# Recognition of the malonate decarboxylase acyl carrier protein by a helical minibinder

The target was the acyl carrier protein of malonate decarboxylase from Acinetobacter calcoaceticus. Its binding site was a mostly helical surface that combined nonpolar side chains with polar and charged ones. All structures and binding outcomes described here were computed, and none came from an assay.

Target sequence: MEKLKFEIQSVPLTLEKAPVICGVVGSGNLEVLVSQHDQADVCQVEVTTSAVGFQHVWQSVLNEFAQRHAVAGLKLQLNDMGATPAVVNLRLSQAISMFKGE

Starting binder, 94 residues: NRARERRAEADEANLGQPPSAVFEEVLNLALNRSNNPRLVARQLEDILELEAYVTEDPRARRRLRRFAREMGRARSRREVIRVGRRVLRWLRRR

Predicted structure:
Amino acid sequence: MEKLKFEIQSVPLTLEKAPVICGVVGSGNLEVLVSQHDQADVCQVEVTTSAVGFQHVWQSVLNEFAQRHAVAGLKLQLNDMGATPAVVNLRLSQAISMFKGE
Amino acid sequence: NRARERRAEADEANLGQPPSAVFEEVLNLALNRSNNPRLVARQLEDILELEAYVTEDPRARRRLRRFAREMGRARSRREVIRVGRRVLRWLRRR
Repeated sequence: MEKLKFEIQSVPLTLEKAPVICGVVGSGNLEVLVSQHDQADVCQVEVTTSAVGFQHVWQSVLNEFAQRHAVAGLKLQLNDMGATPAVVNLRLSQAISMFKGE
Repeated sequence: NRARERRAEADEANLGQPPSAVFEEVLNLALNRSNNPRLVARQLEDILELEAYVTEDPRARRRLRRFAREMGRARSRREVIRVGRRVLRWLRRR
């Protein structure tokens, strides 16, 4: 298992909401925990993944996601068992929608 | 070329899965998660833009962006499925 940490610039999300968990930990899948964090201008991301050596892909996927979604002020905790970038993007989108009550 | 580098990274992360298999998986995951077709359509639009971003061939990239716009305009579950199946057929021929 590899553990990665990122701080990503984004547009602030100014909601006060309870933490949510989206997805499952399983082969080819991703679980995402979304909670609020005090640093309003960054999104903190922690990734625990079974796929070693993909930090640069995680950086790219997370940066692209944060450009398309307002997530500054949130902490994202990801548990990954080999999800593809498309599955990562989908689960992140689902988790944010759940957090926002959509 | 950054497009070539992005495609190589995507292929490595996909562990050799063809783009059609990857898209079929996300289509099913999105449709099974929510009964809100507008939300599903927006999520799949983002996925199609991501695929366009990593596609080197300019004609294929333009086609994927067109699919993304069609998906973003879908207003029903039936429309989401229709666009998604057209994307799958196109990906399977490439």

Three binder helices met the site. Helix 1 lay against target Phe54, His56, Val57 and Pro85. Helix 2 covered target Ala86, Val87 and Leu90 and reached target Gln94 and Met98. Helix 3 also touched target Leu90 and made polar contacts with target Arg68, His69 and Glu102.

Each variant was made from, and compared with, the best design at that point, called the working design. Residues below belong to the binder unless marked as the target's.

## Val26Tyr and Tyr53His

Val26Tyr with Tyr53His seemed to diminish predicted affinity greatly. Val26, on helix 2, had rested against target Ala86, Val87 and Leu90, while Tyr53, on helix 3, had only grazed target Glu64. The variant could not be placed reliably on the target. Tyrosine may have been too bulky for the valine's nonpolar seat, although the two edits were not separated.

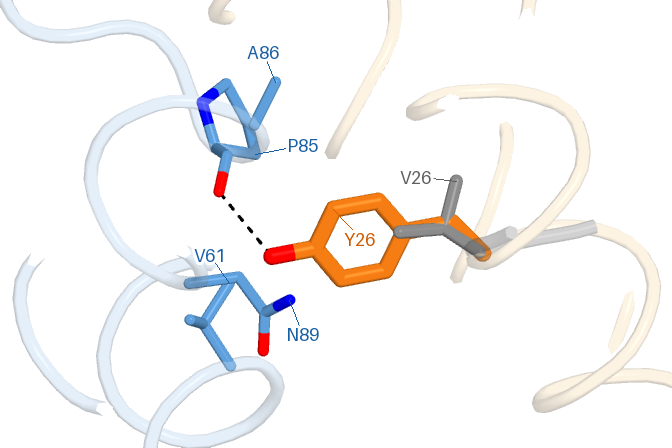
Val26Tyr near target Val61, Pro85, Ala86 and Asn89, with the earlier binder overlaid on the new pose, the old side chain gray, the new one orange and target residues blue. Only one of the repeated predictions is pictured each time, with dashes for its possible hydrogen bonds; only those that persist from model to model count as bonds in the text.

## Val26Ala and Gln43Leu

The binder with Val26Ala and Gln43Leu was probably a weaker predicted hit than the working design. Its binding geometry was uncertain. Alanine offered less surface to the patch that Val26 had covered, and leucine removed the helix 3 amide that had lain against target Leu90 and Ser93. Either change could have mattered.

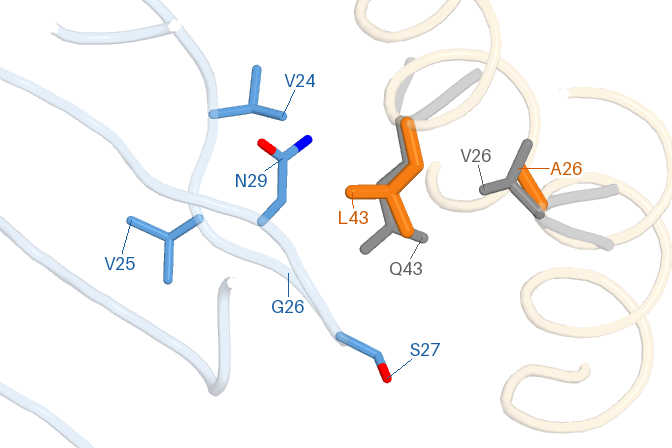
Gln43Leu and Val26Ala with target Val24, Val25, Gly26, Ser27 and Asn29, the earlier binder overlaid on the new pose.

## Glu9Tyr

Carrying Glu9Tyr, the binder was severely impaired in predicted binding. Glu9, on helix 1, had leaned on target His56, and with tyrosine there no dependable arrangement emerged. That modest original contact did not explain so large a loss.

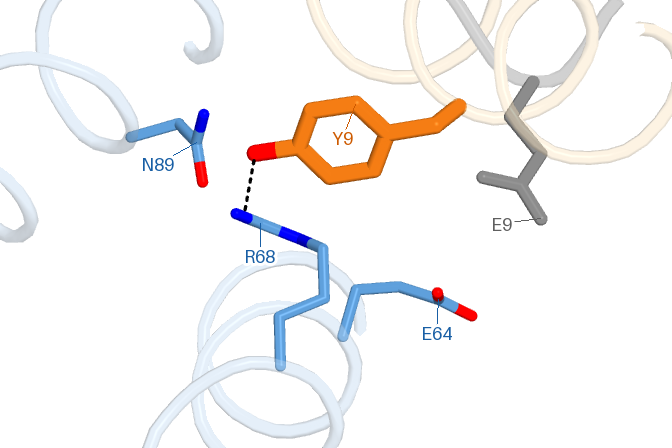
Glu9Tyr with target Glu64, Arg68 and Asn89, the earlier binder overlaid on the new pose.

## Leu29Phe and Arg33Trp

Leu29Phe with Arg33Trp appeared to lower computed affinity. On helix 2, Leu29 had fitted against target Val87 and Leu90, and Arg33 had stretched over target Gln94 and Met98. The new complex was poorly defined, perhaps because two rigid rings crowded the same helical face.

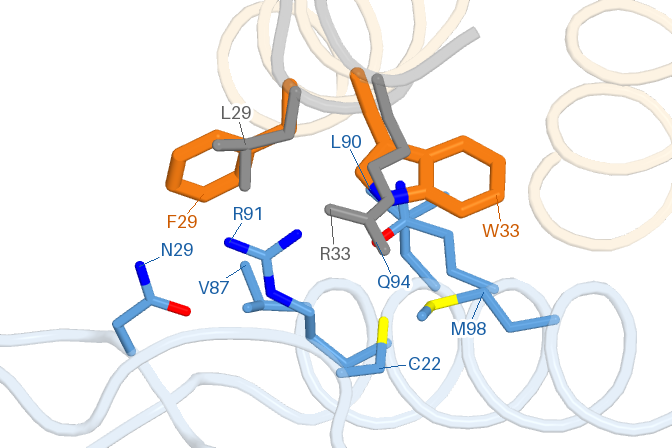
Leu29Phe and Arg33Trp among target Val87, Leu90, Arg91, Gln94 and Met98.

## Val22Thr and Gln43Asp

The binder with Val22Thr and Gln43Asp was predicted to be a far weaker hit, so the starting binder remained the working design. Val22, early in helix 2, had brushed target Thr84 and Ala86, and Gln43 had met target Leu90 and Ser93. No trustworthy contacts could be assigned afterward. Added polarity near a nonpolar patch was a possible cause, but neither edit could be singled out.

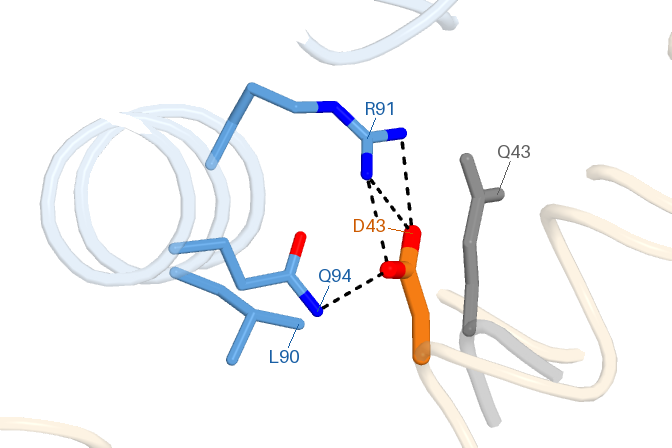
Gln43Asp with target Leu90, Arg91 and Gln94, the earlier binder overlaid on the new pose.

## Arg33Asp and Tyr53Phe

Carrying Arg33Asp and Tyr53Phe, the binder was improved in predicted binding. Where arginine had lain over target Gln94 and Met98, Asp33 formed a salt bridge with target Arg91 and a hydrogen bond to target Gln94. Phe53 settled more closely against target Glu64 than tyrosine had, while Ile47 lost contact with target Asn89. Removing a positive charge near target Arg91 plausibly helped, though the credit could not be divided. Both edits entered the working design.

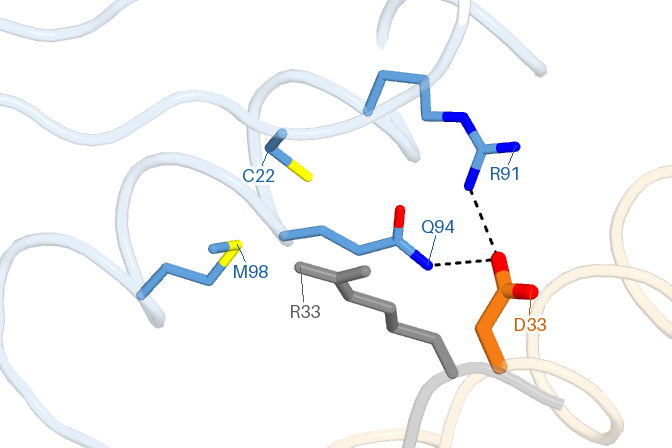
Arg33Asp beside target Cys22, Arg91, Gln94 and Met98.

## Glu9Tyr and Glu49Tyr

Glu9Tyr with Glu49Tyr seemed to leave modelled affinity intact. Both glutamates had made only glancing contacts in the working design. Tyr9 now rested on target His56, and Tyr49, on helix 3, on target Arg68, but the added packing brought no net gain and the edits were not kept. Since Glu9Tyr alone had been damaging in the starting binder, its effect evidently depended on the surrounding sequence.

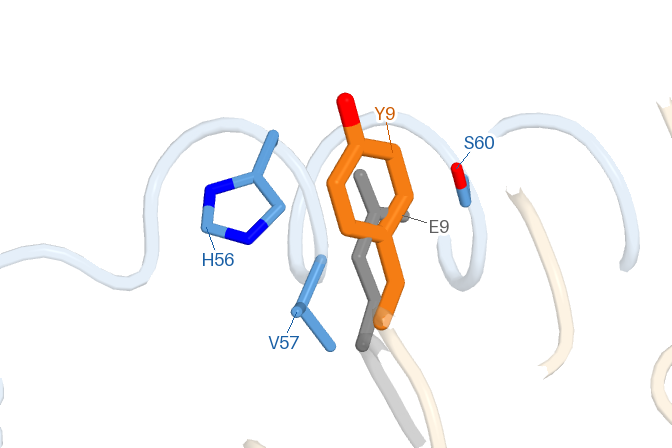
Glu9Tyr beside target His56, Val57 and Ser60.

## Ala13Leu and Glu25Tyr

The binder with Ala13Leu and Glu25Tyr was a much weaker computed hit than the working design. Ala13, on helix 1, had nestled among target Phe54, Val57 and Pro85, and Glu25, on helix 2, had touched target Val87. The variant found no convincing placement. Leucine may have overfilled a space suited to a methyl group, though the tyrosine could also have contributed.

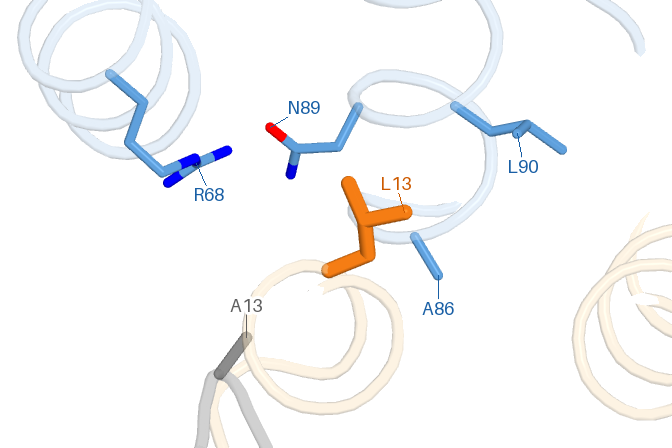
Ala13Leu with target Arg68, Ala86, Asn89 and Leu90, the earlier binder overlaid on the new pose.

## Leu29Ala

With Leu29Ala, the binder was greatly impaired in predicted binding. Leu29 had pressed against target Leu90, and shortening it left the complex ill defined. Because the edit stood alone, it marked this leucine as important, probably for burying nonpolar surface in the middle of the site.

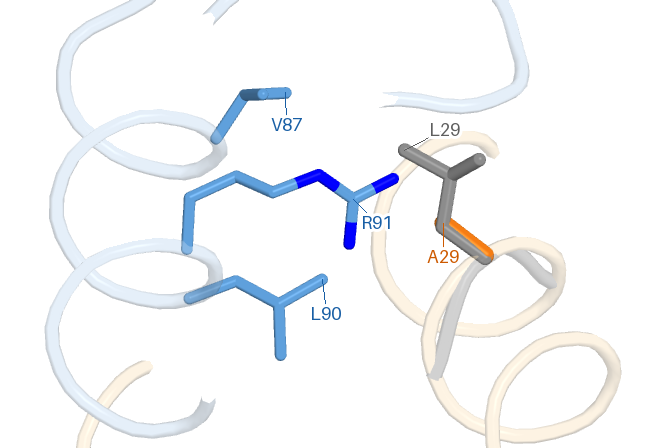
Leu29Ala beside target Val87, Leu90 and Arg91.

## Glu12Val and Asp46Tyr

Glu12Val with Asp46Tyr appeared to reduce predicted affinity sharply. Glu12, on helix 1, had lain against target Phe54. Asp46, on helix 3, had formed a salt bridge with target Arg68 and a hydrogen bond to target His69. The new contacts were unreliable, but a neutral tyrosine could not preserve the charge pair, which likely accounted for some of the loss.

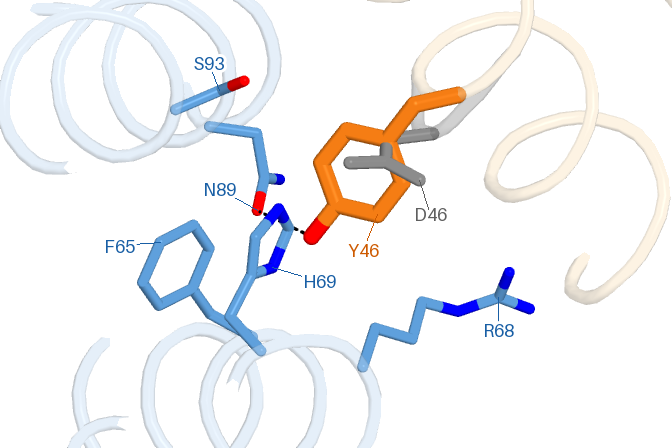
Asp46Tyr among target Phe65, Arg68, His69, Asn89 and Ser93.

## Ala13Tyr

The binder with Ala13Tyr was a weaker predicted hit than the working design. Tyrosine kept alanine's contacts with target Phe54, Val57 and Pro85 and extended to target Ala83 and Thr84. It also hydrogen-bonded to target Asp80 and the backbone of target Ala83. Elsewhere, Arg6 gained a hydrogen bond to target Ser60 and Phe53 left target Glu64. The ring may have shifted the binder at a cost that its new contacts did not repay.

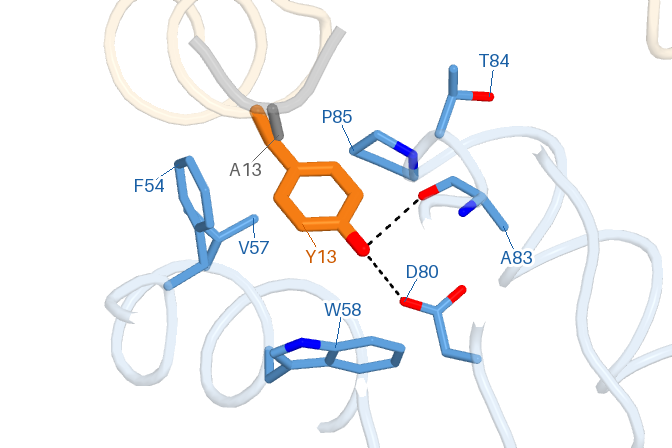
Ala13Tyr among target Phe54, Val57, Asp80, Ala83, Thr84 and Pro85.

## Asp33Phe and Gln43Asp

Carrying Asp33Phe and Gln43Asp, the binder was essentially unchanged in modelled binding. Phe33 traded the polar bonds to target Arg91 and Gln94 for packing against target Gln94 and Met98. Asp43 stayed on target Leu90 and added a hydrogen bond to target Ser93. Arg6 gained a salt bridge with target Glu64, but Ala13 drew away from target Phe54 and Val57, and Asp46 lost its bond to target His69. Gains and losses apparently balanced, and neither edit was retained.

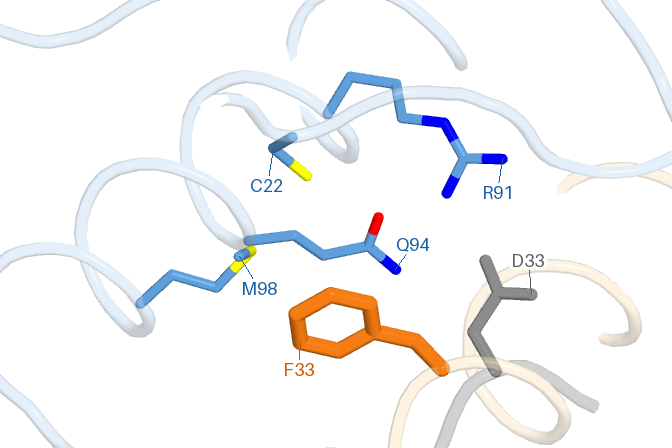
Asp33Phe beside target Cys22, Arg91, Gln94 and Met98.

## Ile47Val

Ile47Val seemed to enhance predicted affinity slightly. On helix 3, isoleucine had rested against target Leu90, whereas the shorter valine only skimmed target Ala86 and Asn89. These contacts offered no clear reason for the gain. Val47 joined the working design.

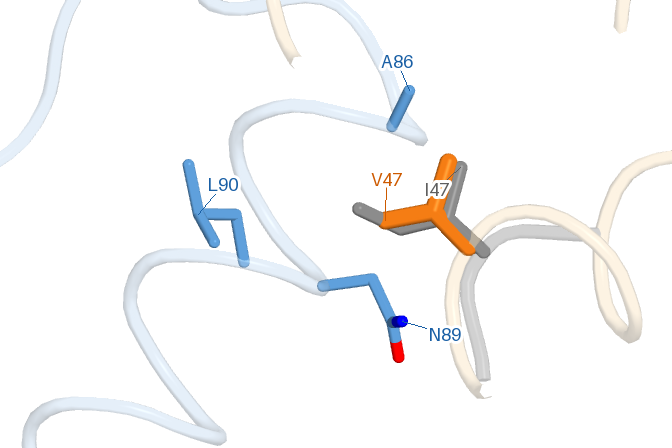
Ile47Val beside target Ala86, Asn89 and Leu90.

## Ala13Val and Asp46Glu

The binder with Ala13Val and Asp46Glu was probably a weaker computed hit, and it was not carried forward. Val13 touched the same target residues as alanine had. Glu46 kept the salt bridge with target Arg68 and hydrogen bonds to target His69 and Ser93, and its longer chain added packing against target Arg68 and His69. Other contacts shifted: Arg2 paired with target Glu64, Glu12 left target Phe54, and Asp33 lost its bond to target Gln94. The branched valine may have nudged helix 1 out of place.

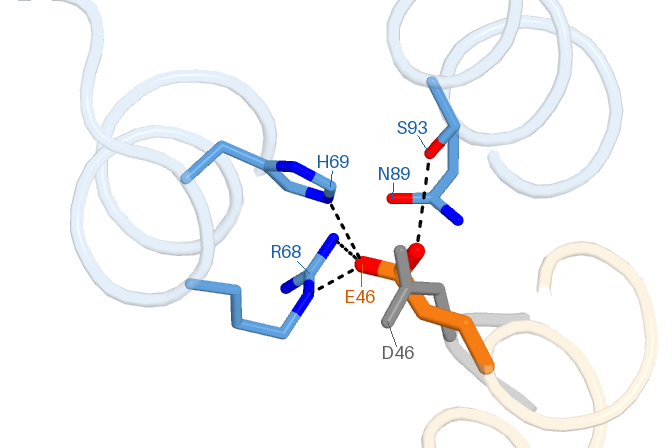
Asp46Glu beside target Arg68, His69, Asn89 and Ser93.

## Asp33Gln and Asp46Glu

Carrying Asp33Gln and Asp46Glu, the binder was improved in predicted binding, and both edits were kept. Gln33 gave up aspartate's salt bridge and hydrogen bond and lay against target Gln94. Glu46 again added packing against target Arg68 and His69 while preserving its polar bonds. Leu29 gained a backbone hydrogen bond to target Gln94 and Val22 closed on target Thr84, although Val26 left target Leu90 and Phe53 left target Glu64.

Glu46 made the same contacts as in the preceding variant, so the difference between the two pointed to keeping Ala13, introducing Gln33, or both.

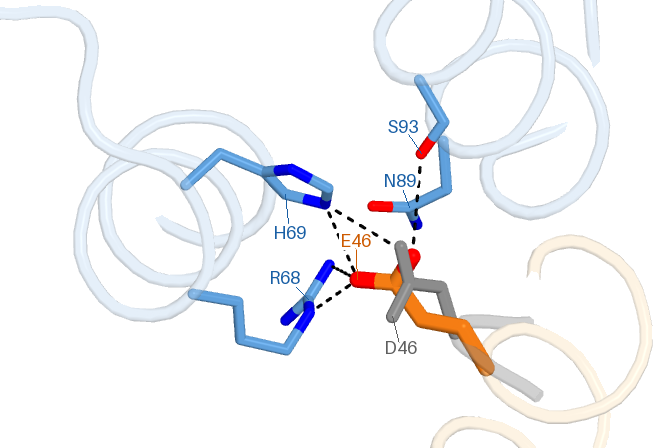
Asp46Glu among target Arg68, His69, Asn89 and Ser93.

## Arg33Gln, Asp46Glu, Ile47Val and Tyr53Phe together

This last variant was the best overall. It differed from the starting binder by these four edits and was predicted to bind far better, with a confidently modelled interface.

Final sequence: NRARERRAEADEANLGQPPSAVFEEVLNLALNQSNNPRLVARQLEEVLELEAFVTEDPRARRRLRRFAREMGRARSRREVIRVGRRVLRWLRRR

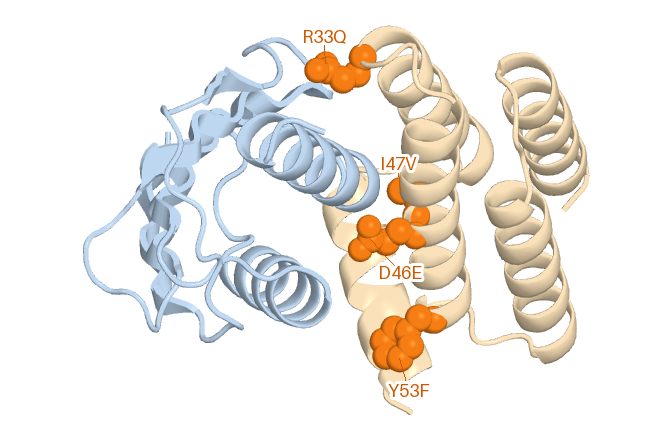
The whole final complex, with the target pale blue, the binder pale orange and the side chains that differ from the start as orange spheres.

## What the target wanted from a binder

The predictions favored an aliphatic center on helix 2, with Val26, Leu29 and Ala30 covering target Ala86, Val87 and Leu90. Shortening Leu29 was very costly, and variants that included an aromatic residue at 26 or 29 also lost ground. On helix 1, they favored a small side chain at 13, facing target Phe54, Val57 and Pro85. No larger residue tried there helped, even one that made more contacts.

Around that center, the predictions favored an acid at 46 to meet target Arg68, His69 and Ser93, with glutamate in the best design. Position 33 was more permissive: the better designs carried a neutral or acidic residue in place of arginine near target Arg91, and a salt bridge there was dispensable. Valine was slightly preferred to isoleucine at 47, while the contribution of Phe53 was never isolated. The changes to avoid, on this computed evidence, were enlarging Ala13, resizing the central aliphatic residues and removing the charge at 46.